# Antibody mutations against a bacterial cyclic nucleotide-binding domain-containing protein

The target is a bacterial cyclic nucleotide-binding domain-containing protein.

Target sequence: MAPSPETLAFLREVRLFAAFADADLLAVAELLRTRTLRRRQVLFREGDRGDEMFIVRRGTMLVSKEITGKVEQVLVRVEAGDFFGEMSLLDGSPRSASVQADTDATLLVLGRESLQVLTDHAPHAAAVFFYSMVQVFIERLRRSTLQVAEATRWGLEATGLDVDSR

Starting antibody Fv, each chain numbered sequentially: VH: QVQLQQSGAEVKKPGSSVKVSCKASGGTFNSFGSSWVRQAPGQGLEWMGGIIYIYGTTNYAQKFQGRVTITADESTSTAYMELSSLRSEDTAVYYCAQTLSQVLKFDYWGKGTLVTVSS VL: SYVLTQPPSASGTPGQRVAISCSGSNSKGVLFAFHWYQQLPGAAPKLLIYSNSNRASGVPDRFSGSNSGTSASLAISRLQSEDEADYYCAADPLSDYTLVFGGGTKVTVL

Here is the predicted structure of the unmutated complex.
């Protein structure tokens, strides 16, 4: 289905797609589906099977894990322009965390079959997509490393206090 | 109609520090991040560093690492850049700029703050 | 680590097309989003092109951008006297929130 002009304009503001030539962007955008969620709706739970990744078009999603027994901890908020769920899409592993809508949300969805279509029929676009994803992962890893270092310093100075990240 | 209002021109001695402010007016902080770009007389643009508001993280150009500190105060919609150990080659116009999305394109620019470093 | 090289100057007569190159050194294998800025004399820079080819709001369609690998190009078609300015490319390598500017190109309208 041809992507709307609004969807294309949004993708051009997204870090994952910022380096795409127009033809490559169109090839990916044609394979995206739209999904809407209401606030607090659960998209999937840790351990579920999944084969889709999600780009947040509008709204905020919460990523959480069960820490001990029945306690859920929010790990990260995923804002418009960012993505999640790619690990299950790329390697078939079970969902590593639970995800639910923090607000009403609109997601763009890329499934495993669509990714296969991309790699088979638009290999240049697929190469750019994977390389861009690697660059975003590098940024996420750098940012996560800084957050861990900060939390470790705070915990050591506070001696036994729980670290409540919000 | 967001406007970026920068603090006034400053004259500093070598070895001192300068702190330039950049206040967003006509709205709230609703940009993705702020950056600082300087331009020495007759020279090109030079990115110094920036802050990403939602992550609270800062990134600096290697040339300025250790001498520049960029902060923001969301309650006043103001970003700050402090440059220490000033030298004569730090004489420049210092611009603040804002990025509305996760792409580091500078949608809004302040008018610049001239910092002169002389003995 | 990345250095962006632009020609120091470019010129054309009214109505001509002028192209400005921007190439990265020490950038083999790096994927960039390229942005372009116009700076009129005495003014702050103004965003023209972002993410390689997208025009910023209010920018005439005679400005266009393209990229190839680690290089980018800004084209000004139907050159006009008000296009006389300095033009800067910038590169966003996407692996962190850092940026590098090119040295700038002075465009003269003859």
């Amino acid at each position: 289905m041809a992507p709307s002009p609004e969807t294309l304009a949004f993708l051009r503001e997204v870090r994952l797609f910022a380096a795409f030539a127009d033809a490559d962007l169109l090839a990916v955008a044609e394979l995206l589906r739209t999904r809407t969620l209401r606030r607090r709706q659960v998209l999937f739970r840790e351990g579920d099977r999944g084969d889709e990744m999600f780009i947040v078009r509008r709204g905020t999603m919460l990523v959480s894990k069960e820490i001990t027994g029945k306690v859920e901890q929010v790990l990260v908020r995923v804002e418009a322009g960012d993505f999640f769920g790619e690990m299950s899409l790329l390697d078939g592993s079970p969902r590593s965390a639970s995800v639910q809508a923090d607000t009403d949300a609109t997601l763009l969805v890329l499934g495993r079959e669509s990714l296969q279509v991309l790699t088979d029929h638009a290999p240049h676009a697929a190469a750019v997509f994977f390389y861009s994803m690697v660059q975003v992962f590098i940024e996420r890893l750098r940012r996560s490393t800084l957050q861990v270092a900060e939390a470790t310093r705070w915990g050591l100075e506070a001696t036994g206090l729980d670290v409540d990240s919000r | 109609q967001v406007q970026l209002q920068q603090s006034g021109a400053e004259v500093k001695k070598p070895g001192s520090s300068v702190k330039v402010s950049c206040k967003a007016s006509g709205g709230t902080f609703n940009s993705f991040g702020s950056s600082w770009v300087r331009q020495a007389p007759g020279q090109g643009l030079e990115w110094m560093g920036g802050i990403i508001y939602i992550y609270g993280t800062t990134n600096y150009a290697q040339k300025f690492q250790g001498r520049v500190t960029i902060t923001a105060d969301e309650s006043t919609s103001t970003a700050y850049m402090e440059l220490s150990s000033l030298r004569s080659e730090d004489t420049a116009v210092y611009y603040c700029a804002q990025t509305l999305s996760q792409v580091l394109k500078f949608d809004y620019w302040g008018k610049g703050t001239l910092v002169t470093v002389s003995s | 680590s990345y250095v962006l090289t632009q020609p120091p100057s470019a010129s054309g007569t009214p109505g001509q097309r002028v192209a400005i190159s921007c190439s990265g050194s020490n950038s083999k294998g790096v994927l960039f989003a390229f942005h372009w800025y116009q700076q009129l004399p005495g003014a702050a820079p103004k965003l023209l092109i972002y993410s390689n080819s997208n025009r910023a709001s209010g920018v005439p369609d005679r400005f266009s951008g393209s990229n190839s690998g680690t290089s980018a190009s800004l084209a000004i078609s139907r050159l006009q006297s008000e296009d006389e300015a300095d033009y800067y490319c910038a590169a966003d390598p996407l692996s962190d929130y850092t940026l590098v500017f090119g040295g700038g190109t002075k465009v003269t309208v003859l």

All structures, and all effects on binding, are computed rather than measured.

## Light Leu31Phe

Light Leu31 rests against target Tyr131 and Ser132. Leu31Phe versus the reference (the best design so far) gives the reference a large predicted advantage. No reliable pose emerges; the rigid ring may be too bulky for this helical surface.

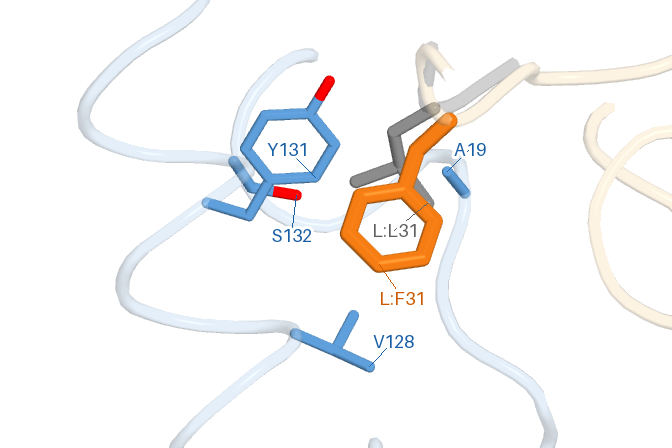
Light Leu31Phe overlaid on the reference pose near target Tyr131 and Ser132, with the old side chain gray, the new orange and target residues blue. These views use one predicted model apiece and draw its polar contacts as dashes; some don't hold up in repeat predictions, and the text doesn't count them.

## Light Ala33Gly

Light Ala33 contacts target Ala18. Carrying Ala33Gly, the binder forms a far weaker predicted interaction than the reference. Its placement is uncertain, but losing the methyl probably removes nonpolar contact and loosens the loop.

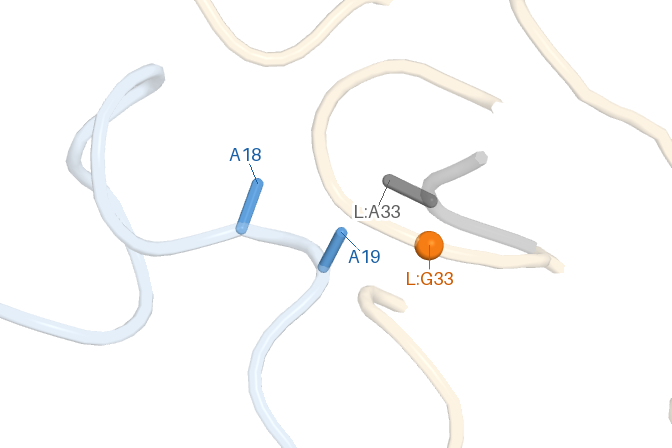
Light Ala33Gly overlaid near target Ala18 and Ala19.

## Heavy Ser101Asp and light Gly29Ala/Tyr50Ala

Heavy Ser101 and light Tyr50 hydrogen-bond to target Glu13, and the light Gly29 backbone to target Tyr131. For this variant, predicted binding is much lower. The pose is unresolved; repulsion between aspartate and Glu13 is one possible cause.

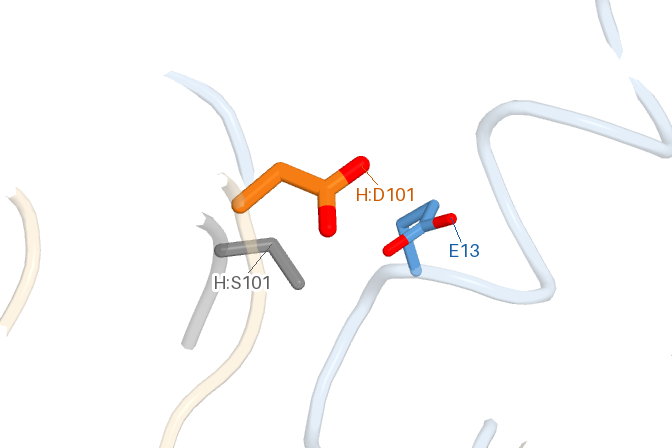
Heavy Ser101Asp overlaid near target Glu13.

## Heavy Tyr55His/Thr57Asn and light Asn52Leu/Leu94Val

Heavy Tyr55 hydrogen-bonds to target Asp82 and, with heavy Thr57, contacts target Arg143. Light Asn52 and Leu94 hydrogen-bond to target Ala19 and Arg15, respectively. Mutating all four brings severe predicted impairment. No dependable pose results, and the individual effects cannot be separated.

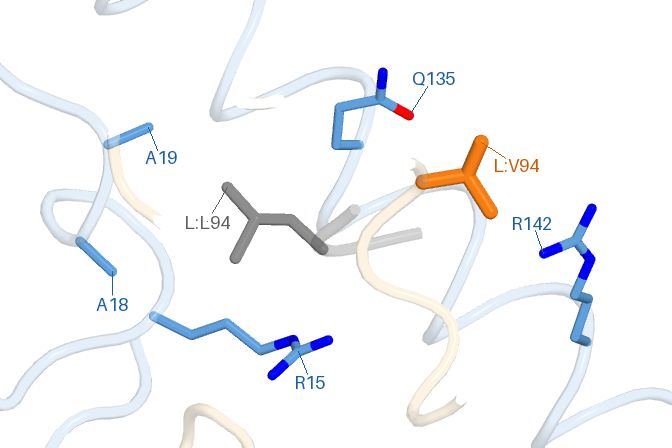
Light Leu94Val overlaid near target Arg15 and Gln135.

## Heavy Tyr55Phe

Heavy Tyr55Phe removes the hydroxyl that bonds to target Asp82, keeping the ring that meets target Arg143. The predicted advantage goes strongly to the reference. The variant cannot be placed reliably, suggesting that this design depends on a polar partner for Asp82.

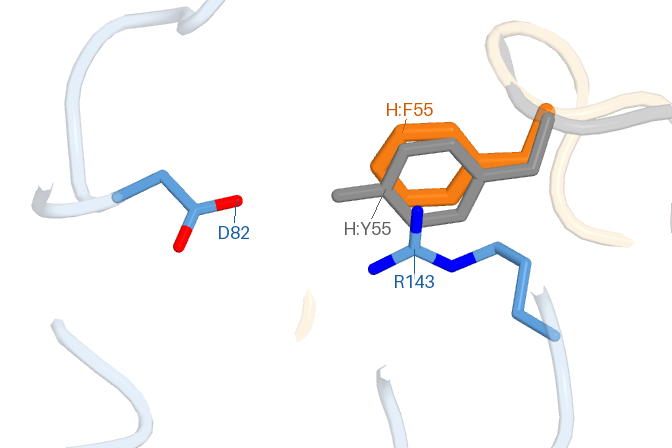
Heavy Tyr55Phe overlaid near target Asp82 and Arg143.

## Heavy Tyr55His and light Tyr50Pro/Leu94Lys/Ser95Pro

Heavy Tyr55 contacts target Asp82 and Arg143. Light Tyr50 meets target Glu13, light Leu94 target Arg15, and light Ser95 target Ile138, Glu139 and Arg142. With these mutations, the modelled interaction is far weaker than the reference's. The geometry is undetermined, but prolines could distort the backbone and lysine could repel Arg15.

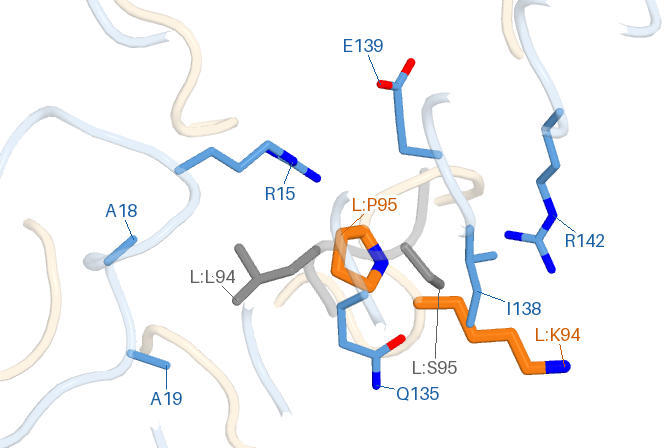
Light Leu94Lys/Ser95Pro overlaid near target Arg15, Glu139 and Arg142.

## Light Ser51Thr

Light Ser51 touches target Ala18 and hydrogen-bonds to the target Arg12 backbone. For Ser51Thr, computed binding is much lower. No trustworthy pose emerges. Threonine retains a hydroxyl, so crowding by its added methyl is a plausible cause.

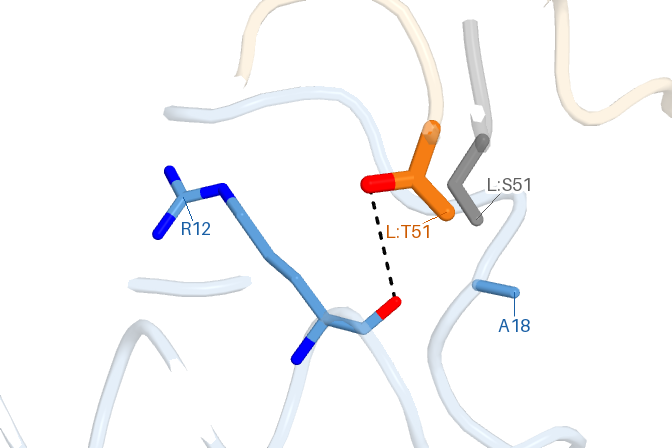
Light Ser51Thr near target Arg12 and Ala18.

## Heavy Ser101His and light Tyr50Lys/Pro93Leu

Heavy Ser101 and light Tyr50 bond to target Glu13, while light Pro93 grazes target Gln135. Replacing them leads to a large predicted impairment. The pose is uncertain; disrupted hydrogen bonding around Glu13 may contribute, despite lysine's complementary charge.

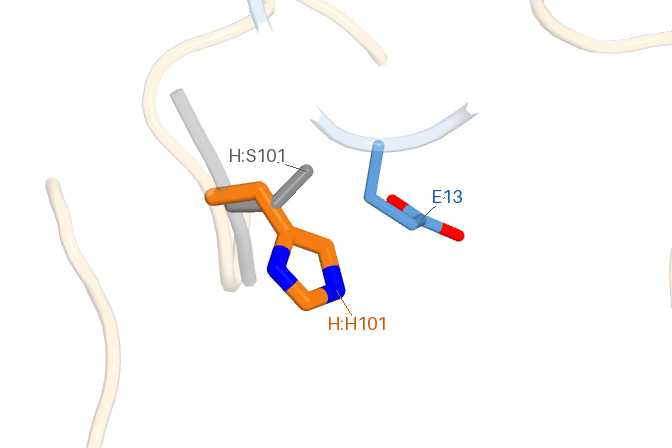
Heavy Ser101His overlaid near target Glu13.

## Light Asp96Thr

Light Asp96 forms a salt bridge with target Arg142 and a backbone hydrogen bond to target Arg15. Asp96Thr versus the reference gives the variant the predicted advantage, and it becomes the reference.

Threonine keeps the backbone bond but loses the salt bridge. Arg15 gains a bond from the light Pro93 backbone while losing some contact with heavy Gln102 and light Leu94. Light Leu31 and Tyr50 add packing against target Gln135 and Arg12, respectively. A neutral side chain may ease repulsion from nearby target Glu139 and let the loop settle.

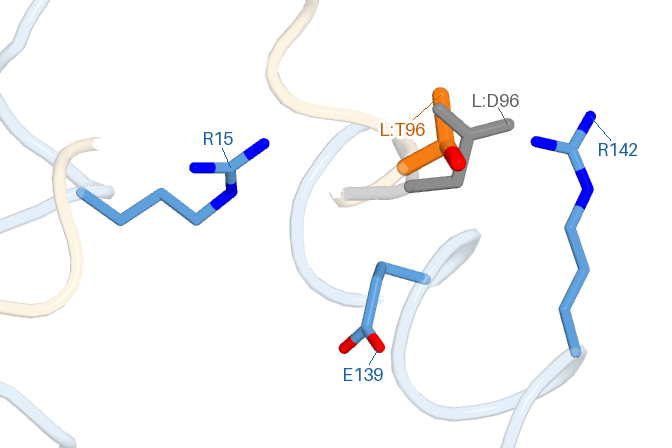
Light Asp96Thr near target Arg15, Glu139 and Arg142.

## Heavy Ile54Phe and light Asn52Lys/Leu94Phe/Tyr97Arg

Heavy Ile54 contacts target Glu79, and light Asn52 target Ala19. Light Leu94 meets target Arg15, Ser132 and Gln135; light Tyr97 meets target Arg15 and Glu139. Carrying these mutations, the binder is expected to interact far more weakly than the reference. It has no settled pose; added bulk and positive charge near Arg15 may be unfavorable.

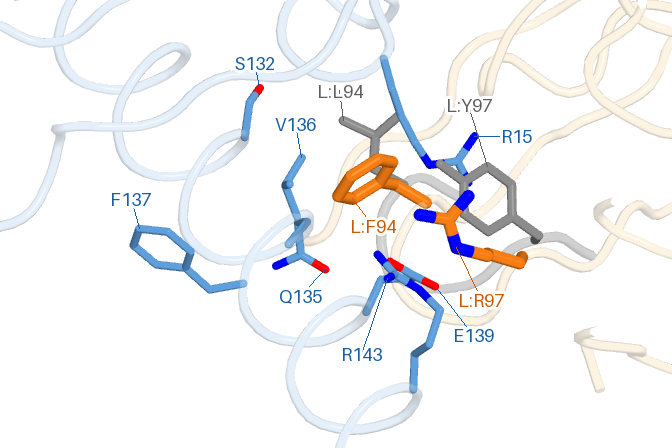
Light Leu94Phe/Tyr97Arg overlaid near target Arg15, Gln135 and Glu139.

## Heavy Ile54Ser/Gln102Lys and light Val30Gly

Heavy Ile54 lies against target Glu79, heavy Gln102 contacts target Arg15, Gly81 and Asp82, and light Val30 brushes target Tyr131. For this variant, predicted binding is higher, and all three mutations carry forward.

Heavy Lys102 forms salt bridges with Glu79 and Asp82, and heavy Ser54 hydrogen-bonds to Glu79. Light Gly30 takes over the backbone bond to Tyr131 from light Gly29, while light Asn52 and Ser95 lose bonds to target Ala19 and Arg142. Better pairing with the acidic patch probably helps, although no mutation is tested alone.

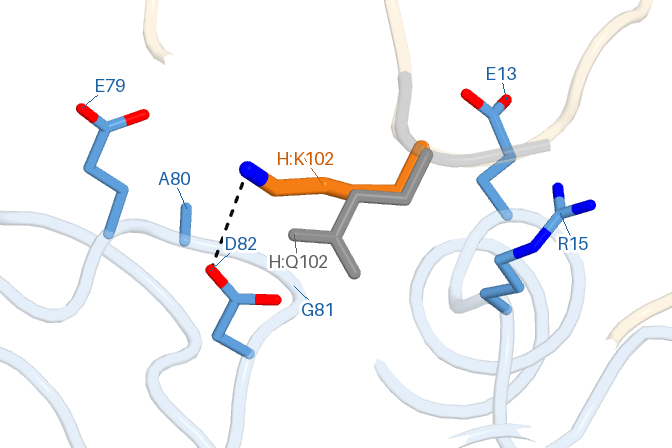
Heavy Gln102Lys near target Arg15, Glu79 and Asp82.

## Heavy Phe32Tyr/Leu100Lys and light Gly29Ile/Ala33Val

Heavy Phe32 and Leu100 lack lasting target contacts. Light Gly29 skims target Tyr131, and light Ala33 touches target Ala18. Changing all four brings a predicted enhancement, making this variant the reference.

Heavy Tyr32 reaches target Glu79 and bonds to the target Ala80 backbone, while light Val33 covers target Ala18 and Ala19. Heavy Lys100 only grazes target Glu13, and light Ile29 makes no persistent contact. Packing increases around target Arg15 and Glu79, although heavy Val103 leaves Glu13 and light Ser51 loses its hydrogen bond. The tyrosine and valine may improve the fit, but neither effect is isolated.

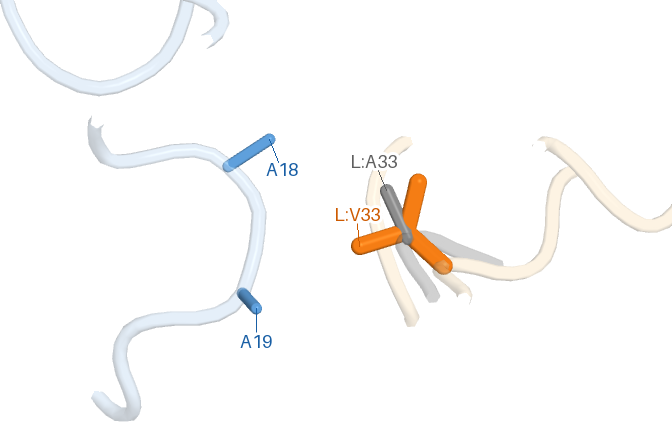
Light Ala33Val near target Ala18 and Ala19.

## Heavy Ser54Asn

Heavy Ser54 hydrogen-bonds to target Glu79. Ser54Asn versus the reference is roughly a predicted tie, so serine stays. Asparagine lies against Glu79 and bonds to the target Arg77 backbone instead, apparently an even exchange.

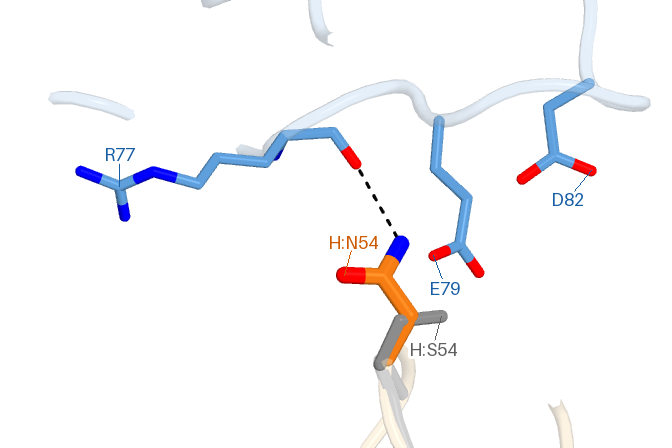
Heavy Ser54Asn near target Arg77 and Glu79.

## Heavy Tyr32Ala/Leu104Asp and light Gly30Ser/Leu31Val

Heavy Tyr32 contacts target Glu79 and Ala80, and heavy Leu104 brushes target Arg15. Light Gly30 bonds to target Tyr131; light Leu31 spans target Ala19, Tyr131, Ser132 and Gln135. With these mutations, the predicted interaction is far weaker than the reference's. No clear pose emerges; shortening the tyrosine and light Leu31 may sacrifice packing.

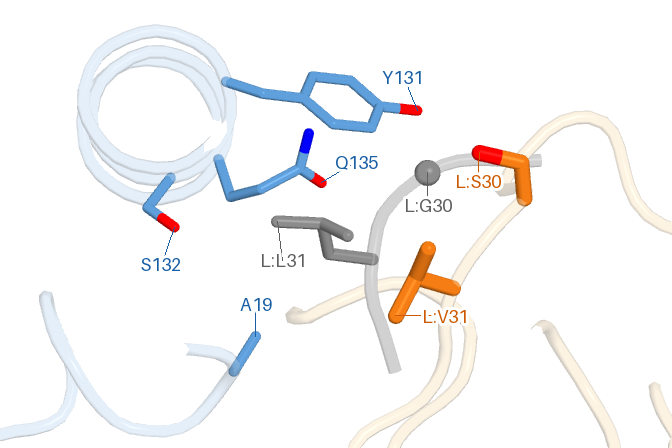
Light Gly30Ser/Leu31Val overlaid near target Tyr131, Ser132 and Gln135.

## Heavy Tyr55Ser

Heavy Tyr55 now rests against target Arg143 without bonding to target Asp82. For Tyr55Ser, modelled binding is lower. Serine makes no stable contact, heavy Val103 shifts from target Arg15 to Glu13, and light Tyr97 leaves target Glu139. The ring probably supplies reach that serine lacks.

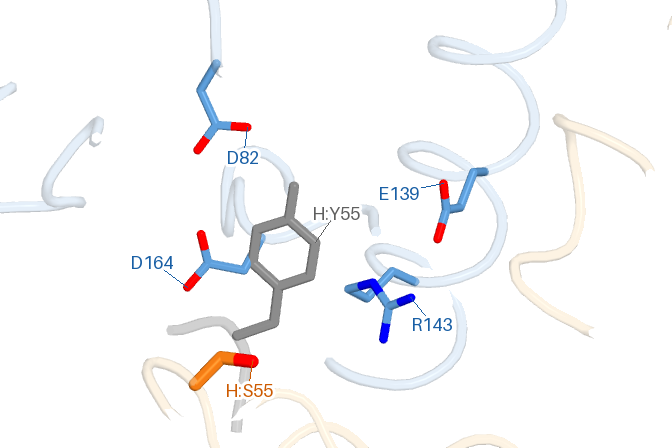
Heavy Tyr55Ser near target Asp82 and Arg143.

## Heavy Ser54Ala and light Ser51Arg/Leu94Asp

Heavy Ser54 bonds to target Glu79, light Ser51 touches target Ala18, and light Leu94 contacts target Arg15 and Gln135. Their replacement is followed by severe predicted impairment. The pose is unreliable, but arginine may crowd light position 51, as inferred for threonine.

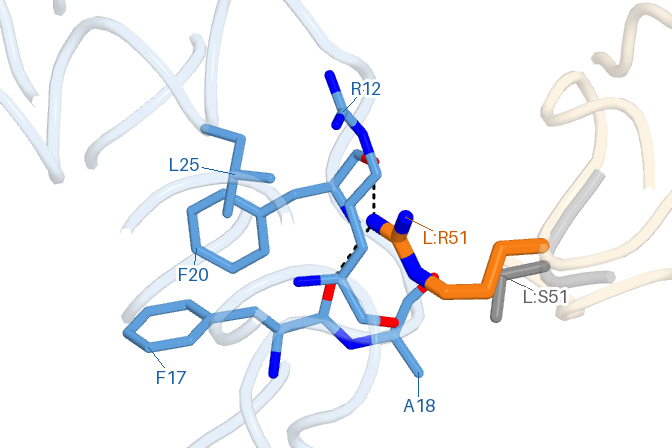
Light Ser51Arg near target Arg12 and Ala18.

## Final design and target preferences

The best design combines heavy Phe32Tyr/Ile54Ser/Leu100Lys/Gln102Lys with light Gly29Ile/Val30Gly/Ala33Val/Asp96Thr. It has a confidently modelled interface and is predicted to bind far better than the starting antibody.

Final sequence: VH: QVQLQQSGAEVKKPGSSVKVSCKASGGTFNSYGSSWVRQAPGQGLEWMGGIIYSYGTTNYAQKFQGRVTITADESTSTAYMELSSLRSEDTAVYYCAQTKSKVLKFDYWGKGTLVTVSS VL: SYVLTQPPSASGTPGQRVAISCSGSNSKIGLFVFHWYQQLPGAAPKLLIYSNSNRASGVPDRFSGSNSGTSASLAISRLQSEDEADYYCAADPLSTYTLVFGGGTKVTVL

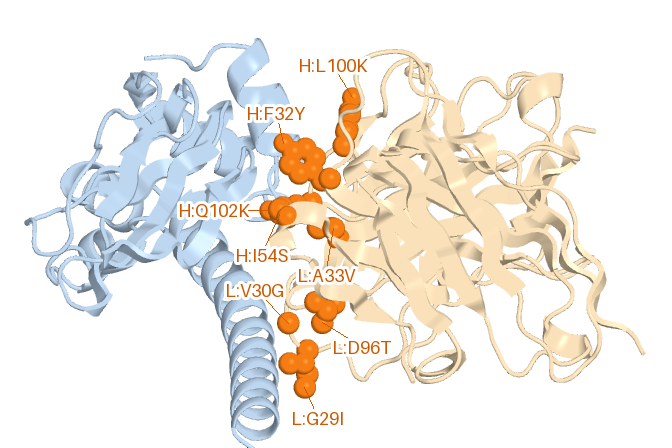
The final complex, with the target pale blue, the binder pale orange and mutated side chains as orange spheres.

The predictions favor positive charge and hydrogen-bond donors facing the target's acidic residues. Heavy Lys102, Tyr32 and Ser54 (or Asn54) serve the Glu79/Asp82 patch, while heavy Ser101, heavy Lys105 and light Tyr50 hold Glu13. Target Arg15 pairs with light Asp92 and neighboring backbone groups, yet neutral threonine is preferred to aspartate at light position 96.

For packing, they favor heavy Tyr55 against target Arg143, light Leu31 against the target helix bearing Tyr131, and a small nonpolar side chain at light position 33 beside target Ala18.

They argue against phenylalanine at light 31, glycine at light 33, enlarging light Ser51, and stripping heavy Tyr55 of its ring or, in the starting design, its hydroxyl. Replacing heavy Ser101, light Tyr50 or light Leu94 also appears risky, though that evidence comes only from combined mutations.